The target is the small ribosomal subunit protein uS10 from Rhodopirellula baltica. Its binding site spans the C-terminal strand, a neighbouring helix and the N-terminal segment.

Target sequence: MSTGPSEVIRIRMEAYDHAVLDQSARDIVDTVKATASIVHGPIPLPTRIERYTVLSSPFVNKKARQQYEIRTHKRLVDIVQASAKTIEALNKLSLPAGVDIKIKASAR

Starting antibody Fv: VH: QVQLVQSGAEVKKPGASVKVSCKAFGYTFTYYNIHWVRQAPGQGLEWVGWILTGSGLTNYAQKFQGRVTMTRDTSISTAYMELSRLRSDDTAVYYCARGAAFEDDDAPFDYWGQGTMVTVSS VL: DIQMTQSPSSVSASVGDRVTIACRASQSISKWLNWYQQRPGKAPQLLIYAASNLQSGVPSRFSGSGSGTDFTLTINSLQPEDFATYYCQQDRRLYVTFGGGTKLEIK

Backbone model:
């Protein structure tokens, strides 16, 4: 296990649709591997679940309650030993609607 | 205390090159990227590129590709930006700025150099 | 590349006023938008990062909001020292793009 800092490009990905998210993550990994970089992931992160209850009647009872949830699925891709070709590929990267990404490059 | 100190003003003729330095103080230089941003007189901010201070890997704005070279010397905690084949529209203040750390706290460009005026005139 | 459009390009306001400045991205940048203040003759200073997080040392009269493509910077109870130019900037990608700036003049 490395004990020192190493430079990495980290891609954080979120979507409501886990199938679109996983396909997008796979596409990114394939694109980056074609540049001869070392890729870690995609790594699933804990899903964010937002729950709320809506009353369907002015009188509260068990039948009048409805519960809804919104799930935000998350993936992480780390790129090690990135090259100039890796940067070029990431700068041109295009993803379908419904996938939010953040790409960060740092020395650690 | 974190500080970025840049080299002094430069006057150049069209066709020449300029190299601006940015010396870092008060933090571990190789833990943060360095970005370069310029501002022509009376104009807005324009991103030029970044360098990963550990590896030296660079990313340049397309407008500057082929004319800019960013380097660093980790032994003296100093980043450099060299711009070649200067034109009069390269006249600007050139800033260096510290990029965000790897950690999830996303406060990029939290410290800036004082700026270096580069004037390109006949 | 992602384009950032600021509006208005300039605004005049009085001390004590509430001012809002808009920034629009040409495509979604989620929350990855930062705001900078630049006083005349000085380097820019970070105000707000990730749309709404106030940088340490920045007065609480500054706030940011928005996500996706539409973002705002709000200054409540404008002070004389707030005379400056304000820039938005995306860093969702490896490349960085700034808005054109909004000059705030105090009368």
């Amino acid at each position: 296990m490395s004990t020192g800092p190493s430079e990495v490009i980290r891609i954080r990905m979120e979507a409501y649709d886990h199938a679109v998210l996983d396909q997008s993550a796979r596409d990114i990994v394939d694109t980056v591997k074609a540049t001869a970089s070392i890729v870690h992931g995609p790594i699933p992160l804990p899903t964010r679940i937002e729950r709320y209850t809506v009353l369907s009647s002015p009188f509260v009872n068990k039948k009048a309650r409805q519960q809804y949830e919104i799930r935000t699925h998350k993936r992480l891709v780390d790129i090690v030993q990135a090259s100039a070709k890796t940067i070029e590929a990431l700068n041109k990267l295009s993803l379908p609607a419904g996938v939010d990404i953040k790409i960060k490059a740092s020395a650690r | 205390q974190v500080q970025l100190v840049q080299s002094g003003a430069e006057v150049k003729k069209p066709g020449a090159s300029v190299k601006v330095s940015c010396k870092a103080f008060g933090y571990t230089f190789t833990y943060y990227n360095i970005h370069w941003v310029r501002q022509a007189p009376g104009q807005g901010l324009e991103w030029v590129g970044w360098i990963l201070t550990g590896s030296g890997l660079t990313n340049y704005a397309q407008k500057f590709q082929g004319r800019v070279t960013m380097t660093r010397d980790t032994s003296i905690s100093t980043a450099y930006m060299e711009l070649s084949r200067l034109r009069s529209d390269d006249t600007a203040v050139y800033y260096c700025a510290r990029g965000a750390a790897f950690e999830d706290d996303d406060a990029p460009f939290d410290y800036w150099g004082q700026g270096t005026m580069v004037t390109v005139s006949s | 590349d992602i384009q950032m459009t600021q509006s208005p390009s300039s605004v005049s306001a009085s001390v004590g006023d509430r001012v809002t400045i808009a920034c629009r991205a040409s495509q979604s940048i989620s929350k990855w938008l930062n705001w900078y203040q630049q006083r005349p003759g000085k380097a820019p200073q970070l105000l707000i990062y990730a749309a709404s997080n106030l940088q340490s040392g920045v007065p609480s009269r500054f706030s940011g909001s928005g996500s996706g493509t539409d973002f705002t910077l709000t200054i409540n109870s404008l002070q004389p020292e707030d005379f400056a130019t304000y820039y938005c900037q995306q860093d969702r990608r490896l490349y960085v793009t700034f808005g054109g700036g909004t000059k705030l003049e105090i009368k």

Structures and outcomes here are all computed predictions, not laboratory measurements. Antibody residues are marked HC (heavy chain) or LC (light chain) and numbered sequentially along each chain; unmarked residues belong to the target. Each variant is built on and compared with the current lead, initially the starting design.

## Variant 1

What happens to binding with HC Y31S + HC F102P? HC Tyr31 grazes Ala107, while HC Phe102 rests against Val8, Arg10, Ser106 and Arg108 and hydrogen-bonds to Lys104 through its backbone.

Prediction: It likely goes up slightly, and both substitutions carry forward. The serine still grazes Ala107, the proline makes only light contacts, and HC Asp104 loses its Arg12 salt bridge. These contacts do not explain the gain.

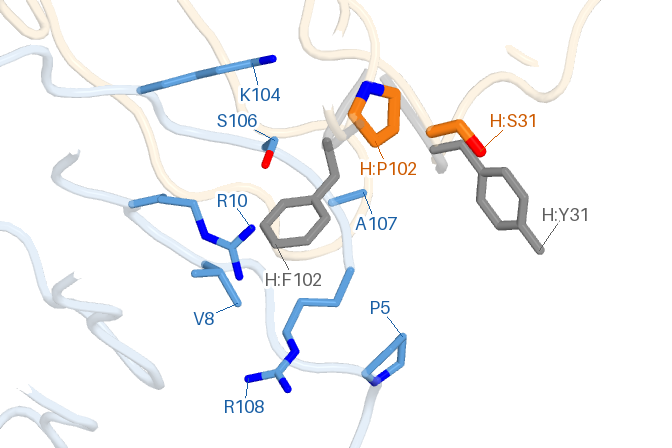
HC Y31S + HC F102P near Lys104, Ser106 and Ala107, with old side chains gray, new ones orange and target residues blue. In every panel, a dashed line is a polar contact in that particular model; the text follows the consensus of the predictions, so the two can differ.

## Variant 2

True or false: LC R92Y + LC R93Y is predicted to bind less tightly than the current lead. LC Arg92 hydrogen-bonds to the backbone of Ile101 and Ile103, and LC Arg93 to that of Leu90 and Leu93.

Prediction: True, far less tightly, so the lead stands. The tyrosines bond to Val99, Leu90 and Ile101, but the Ile103 and Leu93 bonds disappear. Two bulky rings may disturb the loop's backbone pairing with the target strand.

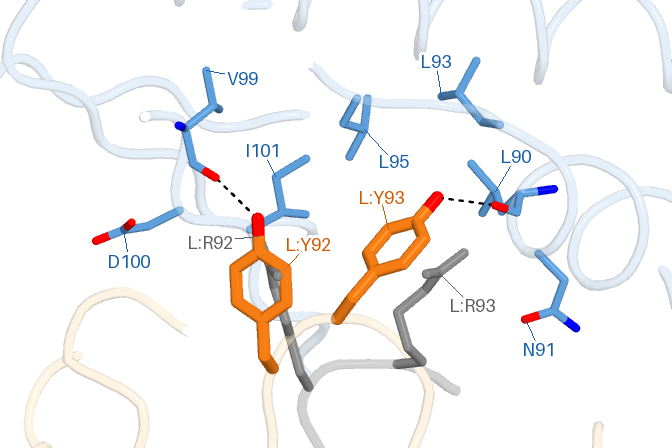
LC R92Y + LC R93Y near Leu90, Val99 and Ile101.

## Variant 3

Is binding enhanced by HC S31V? HC Ser31 only brushes Ala107.

Prediction: No, it is diminished, and serine stays. Valine makes the same faint contact, while HC Gly54 and HC Ser55 lose backbone bonds to Glu7 and HC Asn59 loses its Asn91 bond. The cost may be indirect, through a shift in the neighbouring loop.

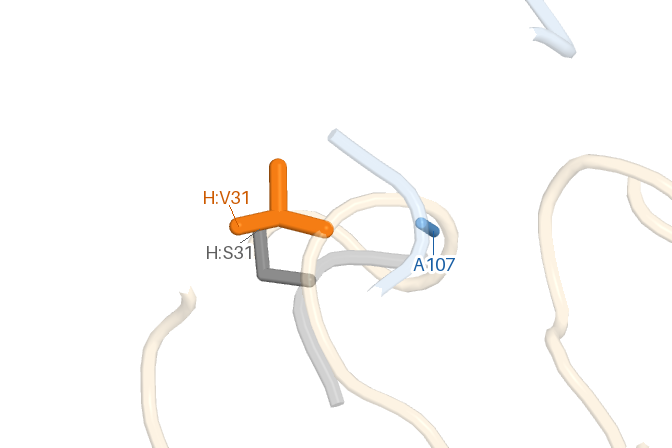
HC S31V beside Ala107.

## Variant 4

What happens to binding with HC P102M? HC Pro102 lightly touches Lys104, Ser106 and Ala107.

Prediction: It likely stays put, and proline is retained. Methionine lies against Val8, Arg10 and Ser106 and adds backbone hydrogen bonds to Arg12 and Lys104. Extra contact at this CDR-H3 position seems to bring little benefit.

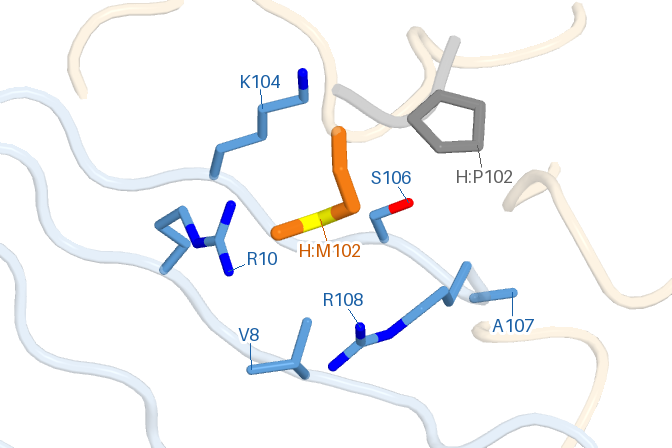
HC P102M near Val8, Arg10 and Ser106.

## Variant 5

True or false: HC E103D weakens predicted binding. HC Glu103 forms a salt bridge with Arg10 and a backbone hydrogen bond to Lys104.

Prediction: False; binding is roughly equal, and the lead is unchanged. The shorter aspartate holds no lasting contact, but HC Ala100 and HC Pro102 gain packing, which may compensate.

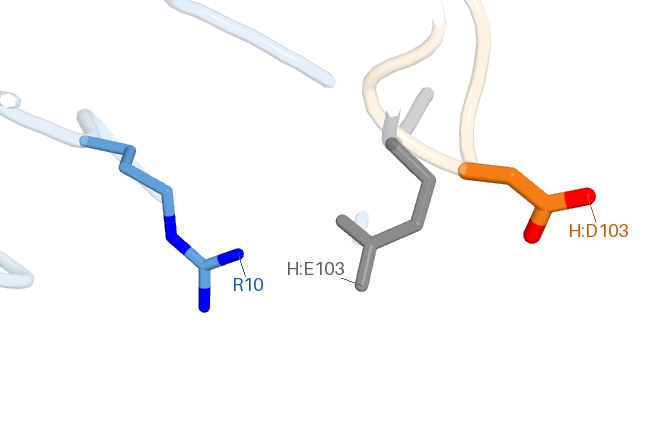
HC E103D with Arg10.

## Variant 6

Is binding enhanced by HC L57M + LC S30H? HC Leu57 sits against Ala82, Ser83 and Ile87, and LC Ser30 hydrogen-bonds to Asp100.

Prediction: No, it is greatly diminished, and neither is kept. Methionine trades Ser83 for Glu7, while histidine preserves the Asp100 bond. The loss of CDR-H2 backbone bonds to Glu7 and of HC Trp50 packing against Ile87 may be responsible, though neither substitution is tested alone.

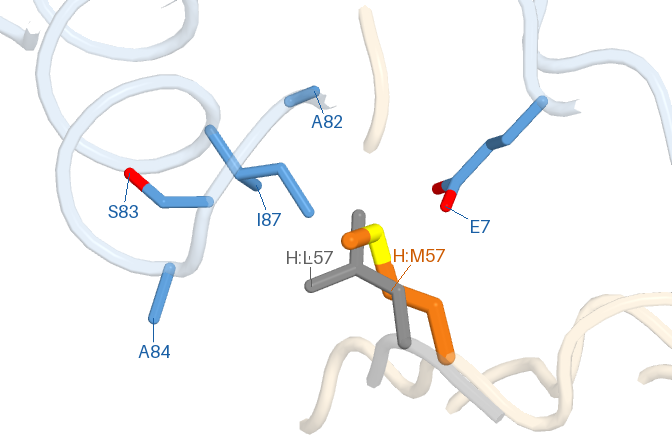
HC L57M near Glu7, Ala82 and Ile87.

## Variant 7

What happens to binding with HC A101D + LC S30K? The backbone of HC Ala101 bonds to Lys104, and LC Ser30 bonds to Asp100.

Prediction: It likely goes down, so the lead stands. Aspartate keeps the backbone bond, but lysine merely rests against Asp100, and LC Asp91 loses its backbone bond to Lys102. Neither new charge forms a salt bridge, perhaps leaving those losses uncompensated.

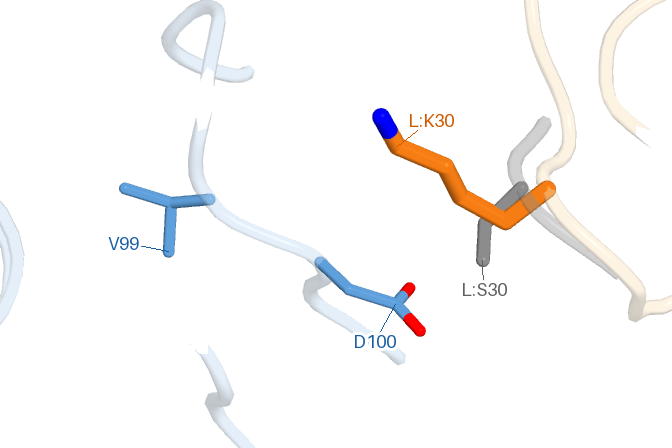
LC S30K beside Val99 and Asp100.

## Variant 8

True or false: HC S31Y + HC G99L is expected to bind less tightly than the current lead. HC Ser31 grazes Ala107, and HC Gly99 has no consistent target contact.

Prediction: False; it binds more tightly and becomes the current lead. The restored tyrosine leans on Arg108, leucine brushes Lys104 and Ala105, and CDR-H2 gains contact with Met1 and Thr3. The larger side chains may improve the fit, but their contributions cannot be separated.

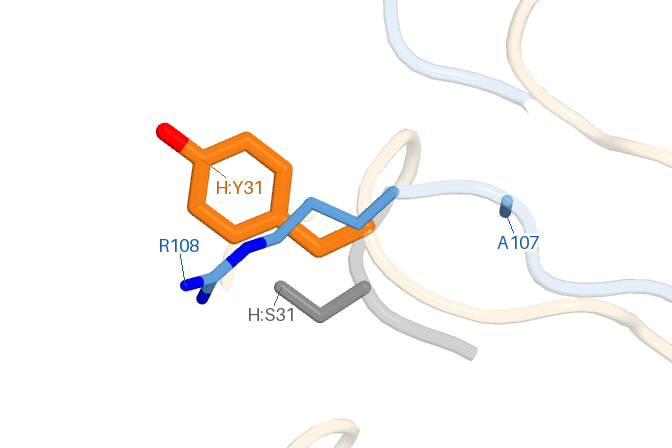
HC S31Y beside Ala107 and Arg108.

## Variant 9

Is binding enhanced by LC R92M + LC L94Y? LC Arg92 bonds to the backbone of Ile101 and Ile103, while LC Leu94 nestles among Ile9, Ile87, Leu90, Ile103, Lys104 and Ala105.

Prediction: No, it is sharply diminished, and both are dropped. Methionine keeps the Ile103 backbone pairing but loses the Ile101 bond. Tyrosine bonds to the Ile87 backbone yet gives up Ile9, Lys104 and Ala105, suggesting a poorer fit in this largely hydrophobic patch.

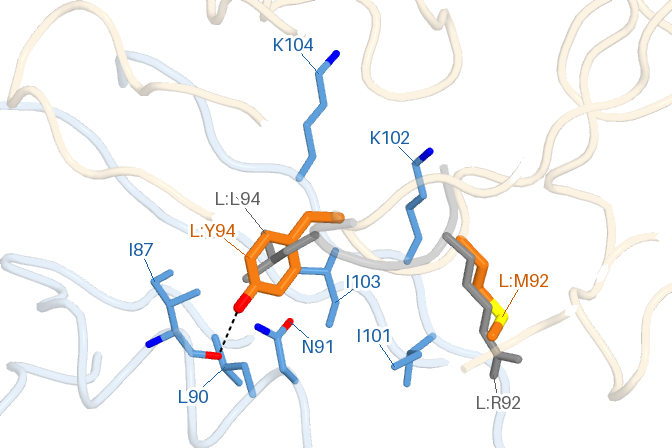
LC R92M + LC L94Y near Ile87, Leu90, Ile101 and Ile103.

## Variant 10

What happens to binding with HC T53P? HC Thr53, in CDR-H2, makes only glancing contact with Glu7.

Prediction: It likely rises slightly, and the substitution joins the lead. The proline and HC Leu52 both settle against Ala107, and HC Ala100 gains a backbone bond to Lys104. Proline's restricted backbone may steady a useful loop shape.

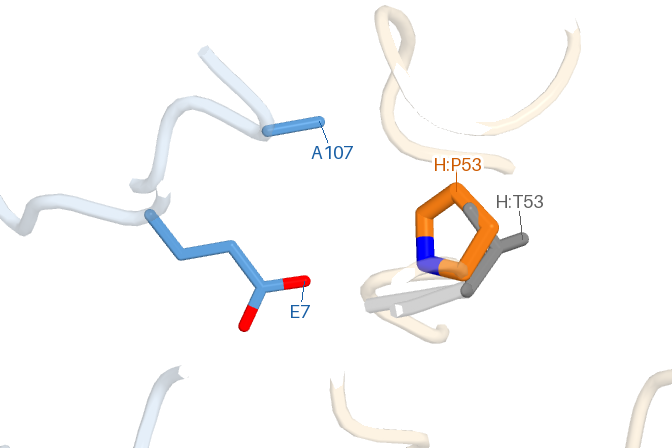
HC T53P with Glu7 and Ala107.

## Variant 11

True or false: HC A107D + LC W32D loosens predicted binding. HC Ala107 brushes Lys104, while LC Trp32 hydrogen-bonds to Asp100 and lies against Lys102.

Prediction: False; binding is about equal, and the lead stays. HC Asp107 forms a salt bridge with Lys104, and LC Asp32 with Lys102. Lost contacts, including the Asp100 bond, and the cost of stripping water from charges may cancel the benefit.

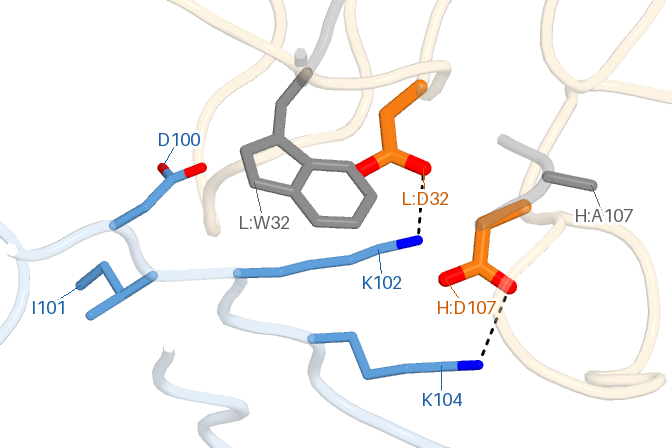
HC A107D + LC W32D near Asp100, Lys102 and Lys104.

## Variant 12

Is binding enhanced by HC G54Y + HC G56D? HC Gly54 bonds to Glu7 through its backbone, and HC Gly56 grazes Met1.

Prediction: No, it is diminished, and both glycines remain. Tyrosine engages Pro5, aspartate finds no stable partner, and the backbone bonds from HC positions 54 and 55 to Glu7 vanish. This turn may need the backbone freedom of one or both glycines.

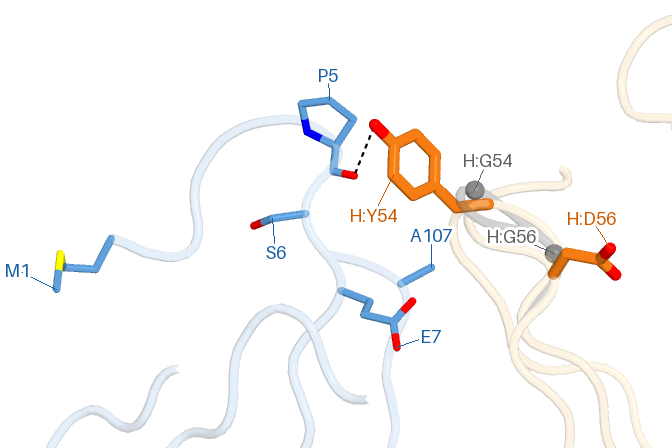
HC G54Y + HC G56D near Met1, Pro5 and Glu7.

## Variant 13

What happens to binding with LC W32D alone? LC Trp32, in CDR-L1, contacts Asp100 and Lys102.

Prediction: It likely stays put, and tryptophan is retained. Aspartate gives up the Asp100 hydrogen bond and gains a Lys102 salt bridge, apparently an even trade.

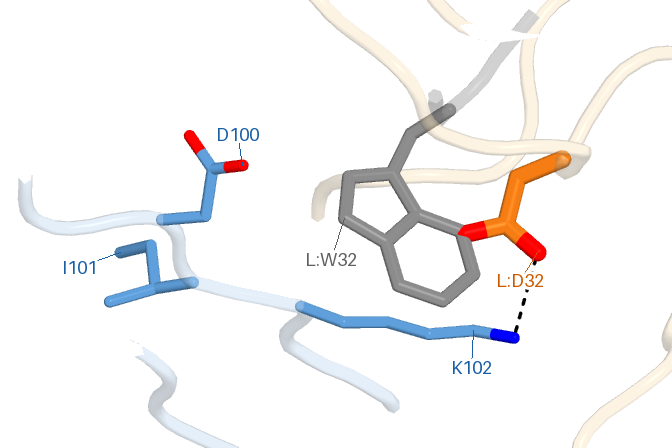
LC W32D beside Asp100 and Lys102.

## Variant 14

True or false: HC N33L + HC S55N is modelled to bind less tightly than the current lead. HC Asn33 bonds to the Ala105 backbone, while HC Ser55 touches Thr3 and holds Glu7 through side chain and backbone.

Prediction: True, much less tightly, so neither is kept. The antibody shifts on the target, with leucine against Ile103 and asparagine skimming Ser6 and Ile9. Leucine's side chain cannot hydrogen-bond and asparagine is longer than serine, so either could upset bonds that position the heavy chain.

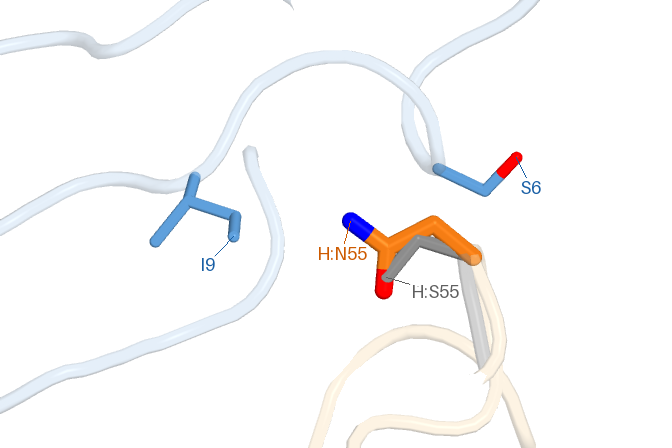
HC S55N near Ser6 and Ile9, with the old binder overlaid on the new pose.

## Variant 15

Is binding enhanced by HC L99D + LC R93M? HC Leu99 rests against Lys104, and LC Arg93 bonds to the backbone of Leu90, Asn91 and Leu93.

Prediction: No, it is essentially unaltered, and the lead stands. Aspartate forms a Lys104 salt bridge, while methionine lies against Asn91 and Ile103. These contacts may offset the lost arginine bonds.

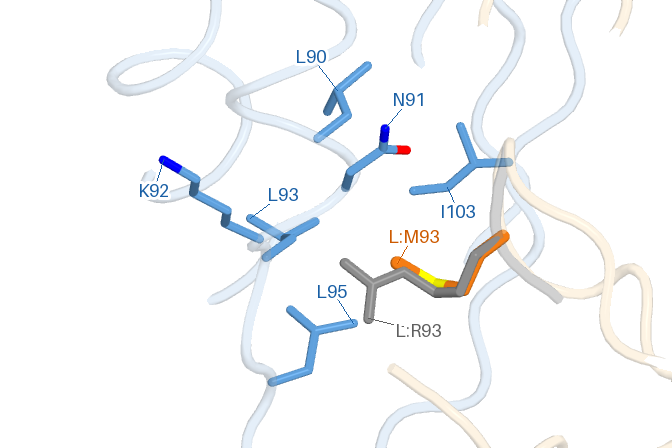
LC R93M near Leu90, Asn91 and Ile103.

## Variant 16

What happens to binding with HC Y31S + LC W32D? HC Tyr31 leans on Arg108, and LC Trp32 contacts Asp100 and Lys102.

Prediction: It likely holds steady, and neither substitution carries forward. Serine touches and hydrogen-bonds to Arg108, and aspartate again pairs with Lys102. Since LC W32D alone is neutral, the tyrosine ring appears dispensable here.

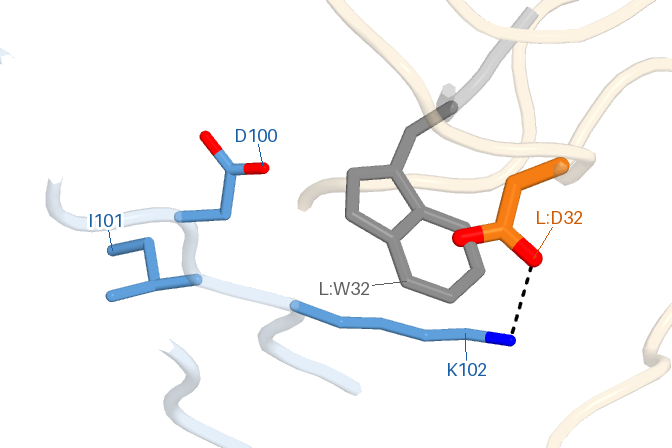
LC W32D with Asp100, Ile101 and Lys102.

## Variant 17

True or false: HC Y31S + LC R93G weakens predicted binding. HC Tyr31 contacts Arg108, and LC Arg93 bonds to the backbone around the helix's end.

Prediction: True, it binds less tightly, and the lead is kept. Serine only grazes Ala107 and glycine Ile103, while LC Arg92 loses its Ile101 bond. Because HC Y31S is tolerated in other variants, the likelier cause is glycine, which offers neither arginine's bonds nor methionine's packing.

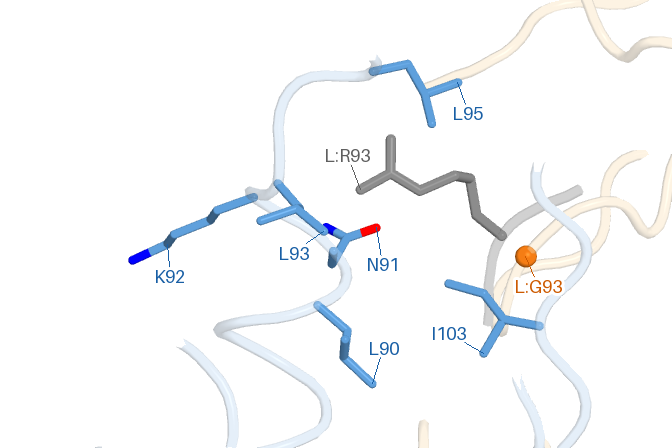
LC R93G near Leu90, Asn91, Leu93 and Ile103.

## Which design ranks highest?

Variant 10 does, with far better predicted binding than the start. Its net substitutions are HC T53P + HC G99L + HC F102P.

Its sequence: VH: QVQLVQSGAEVKKPGASVKVSCKAFGYTFTYYNIHWVRQAPGQGLEWVGWILPGSGLTNYAQKFQGRVTMTRDTSISTAYMELSRLRSDDTAVYYCARLAAPEDDDAPFDYWGQGTMVTVSS VL: DIQMTQSPSSVSASVGDRVTIACRASQSISKWLNWYQQRPGKAPQLLIYAASNLQSGVPSRFSGSGSGTDFTLTINSLQPEDFATYYCQQDRRLYVTFGGGTKLEIK

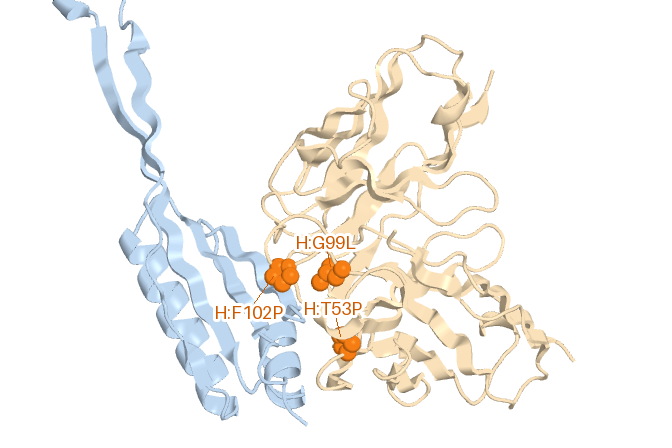
The final complex, with the target pale blue, the binder pale orange and side chains that differ from the start as orange spheres.

## What does this target want from a binder?

The predictions favor hydrogen bonds to the target's backbone alongside a snug hydrophobic fit. In CDR-L3, that means LC Arg92 pairing with the strand at Ile101 and Ile103, and aliphatic LC Leu94 filling the patch between strand and helix. LC position 93 seems to need a long side chain, either arginine or, in the one pairing tried, methionine.

On the heavy chain, they favor small polar groups, with HC Asn33 at the Ala105 backbone and HC Ser55, flanked by glycines, at Glu7. Hydrophobic HC Trp50 and HC Leu57 cover Ile87, and HC Pro53 adds a slight benefit. HC Leu99 and HC Pro102 belong to favorable pairs, but both positions accept alternatives.

The changes to avoid, mostly inferred from paired substitutions, are new aromatic rings at LC positions 92 to 94, glycine at LC 93, valine at HC 31 and anything that pulls CDR-H2 off Glu7. Extra salt bridges to Lys102 or Lys104 are tolerated but bring no predicted gain.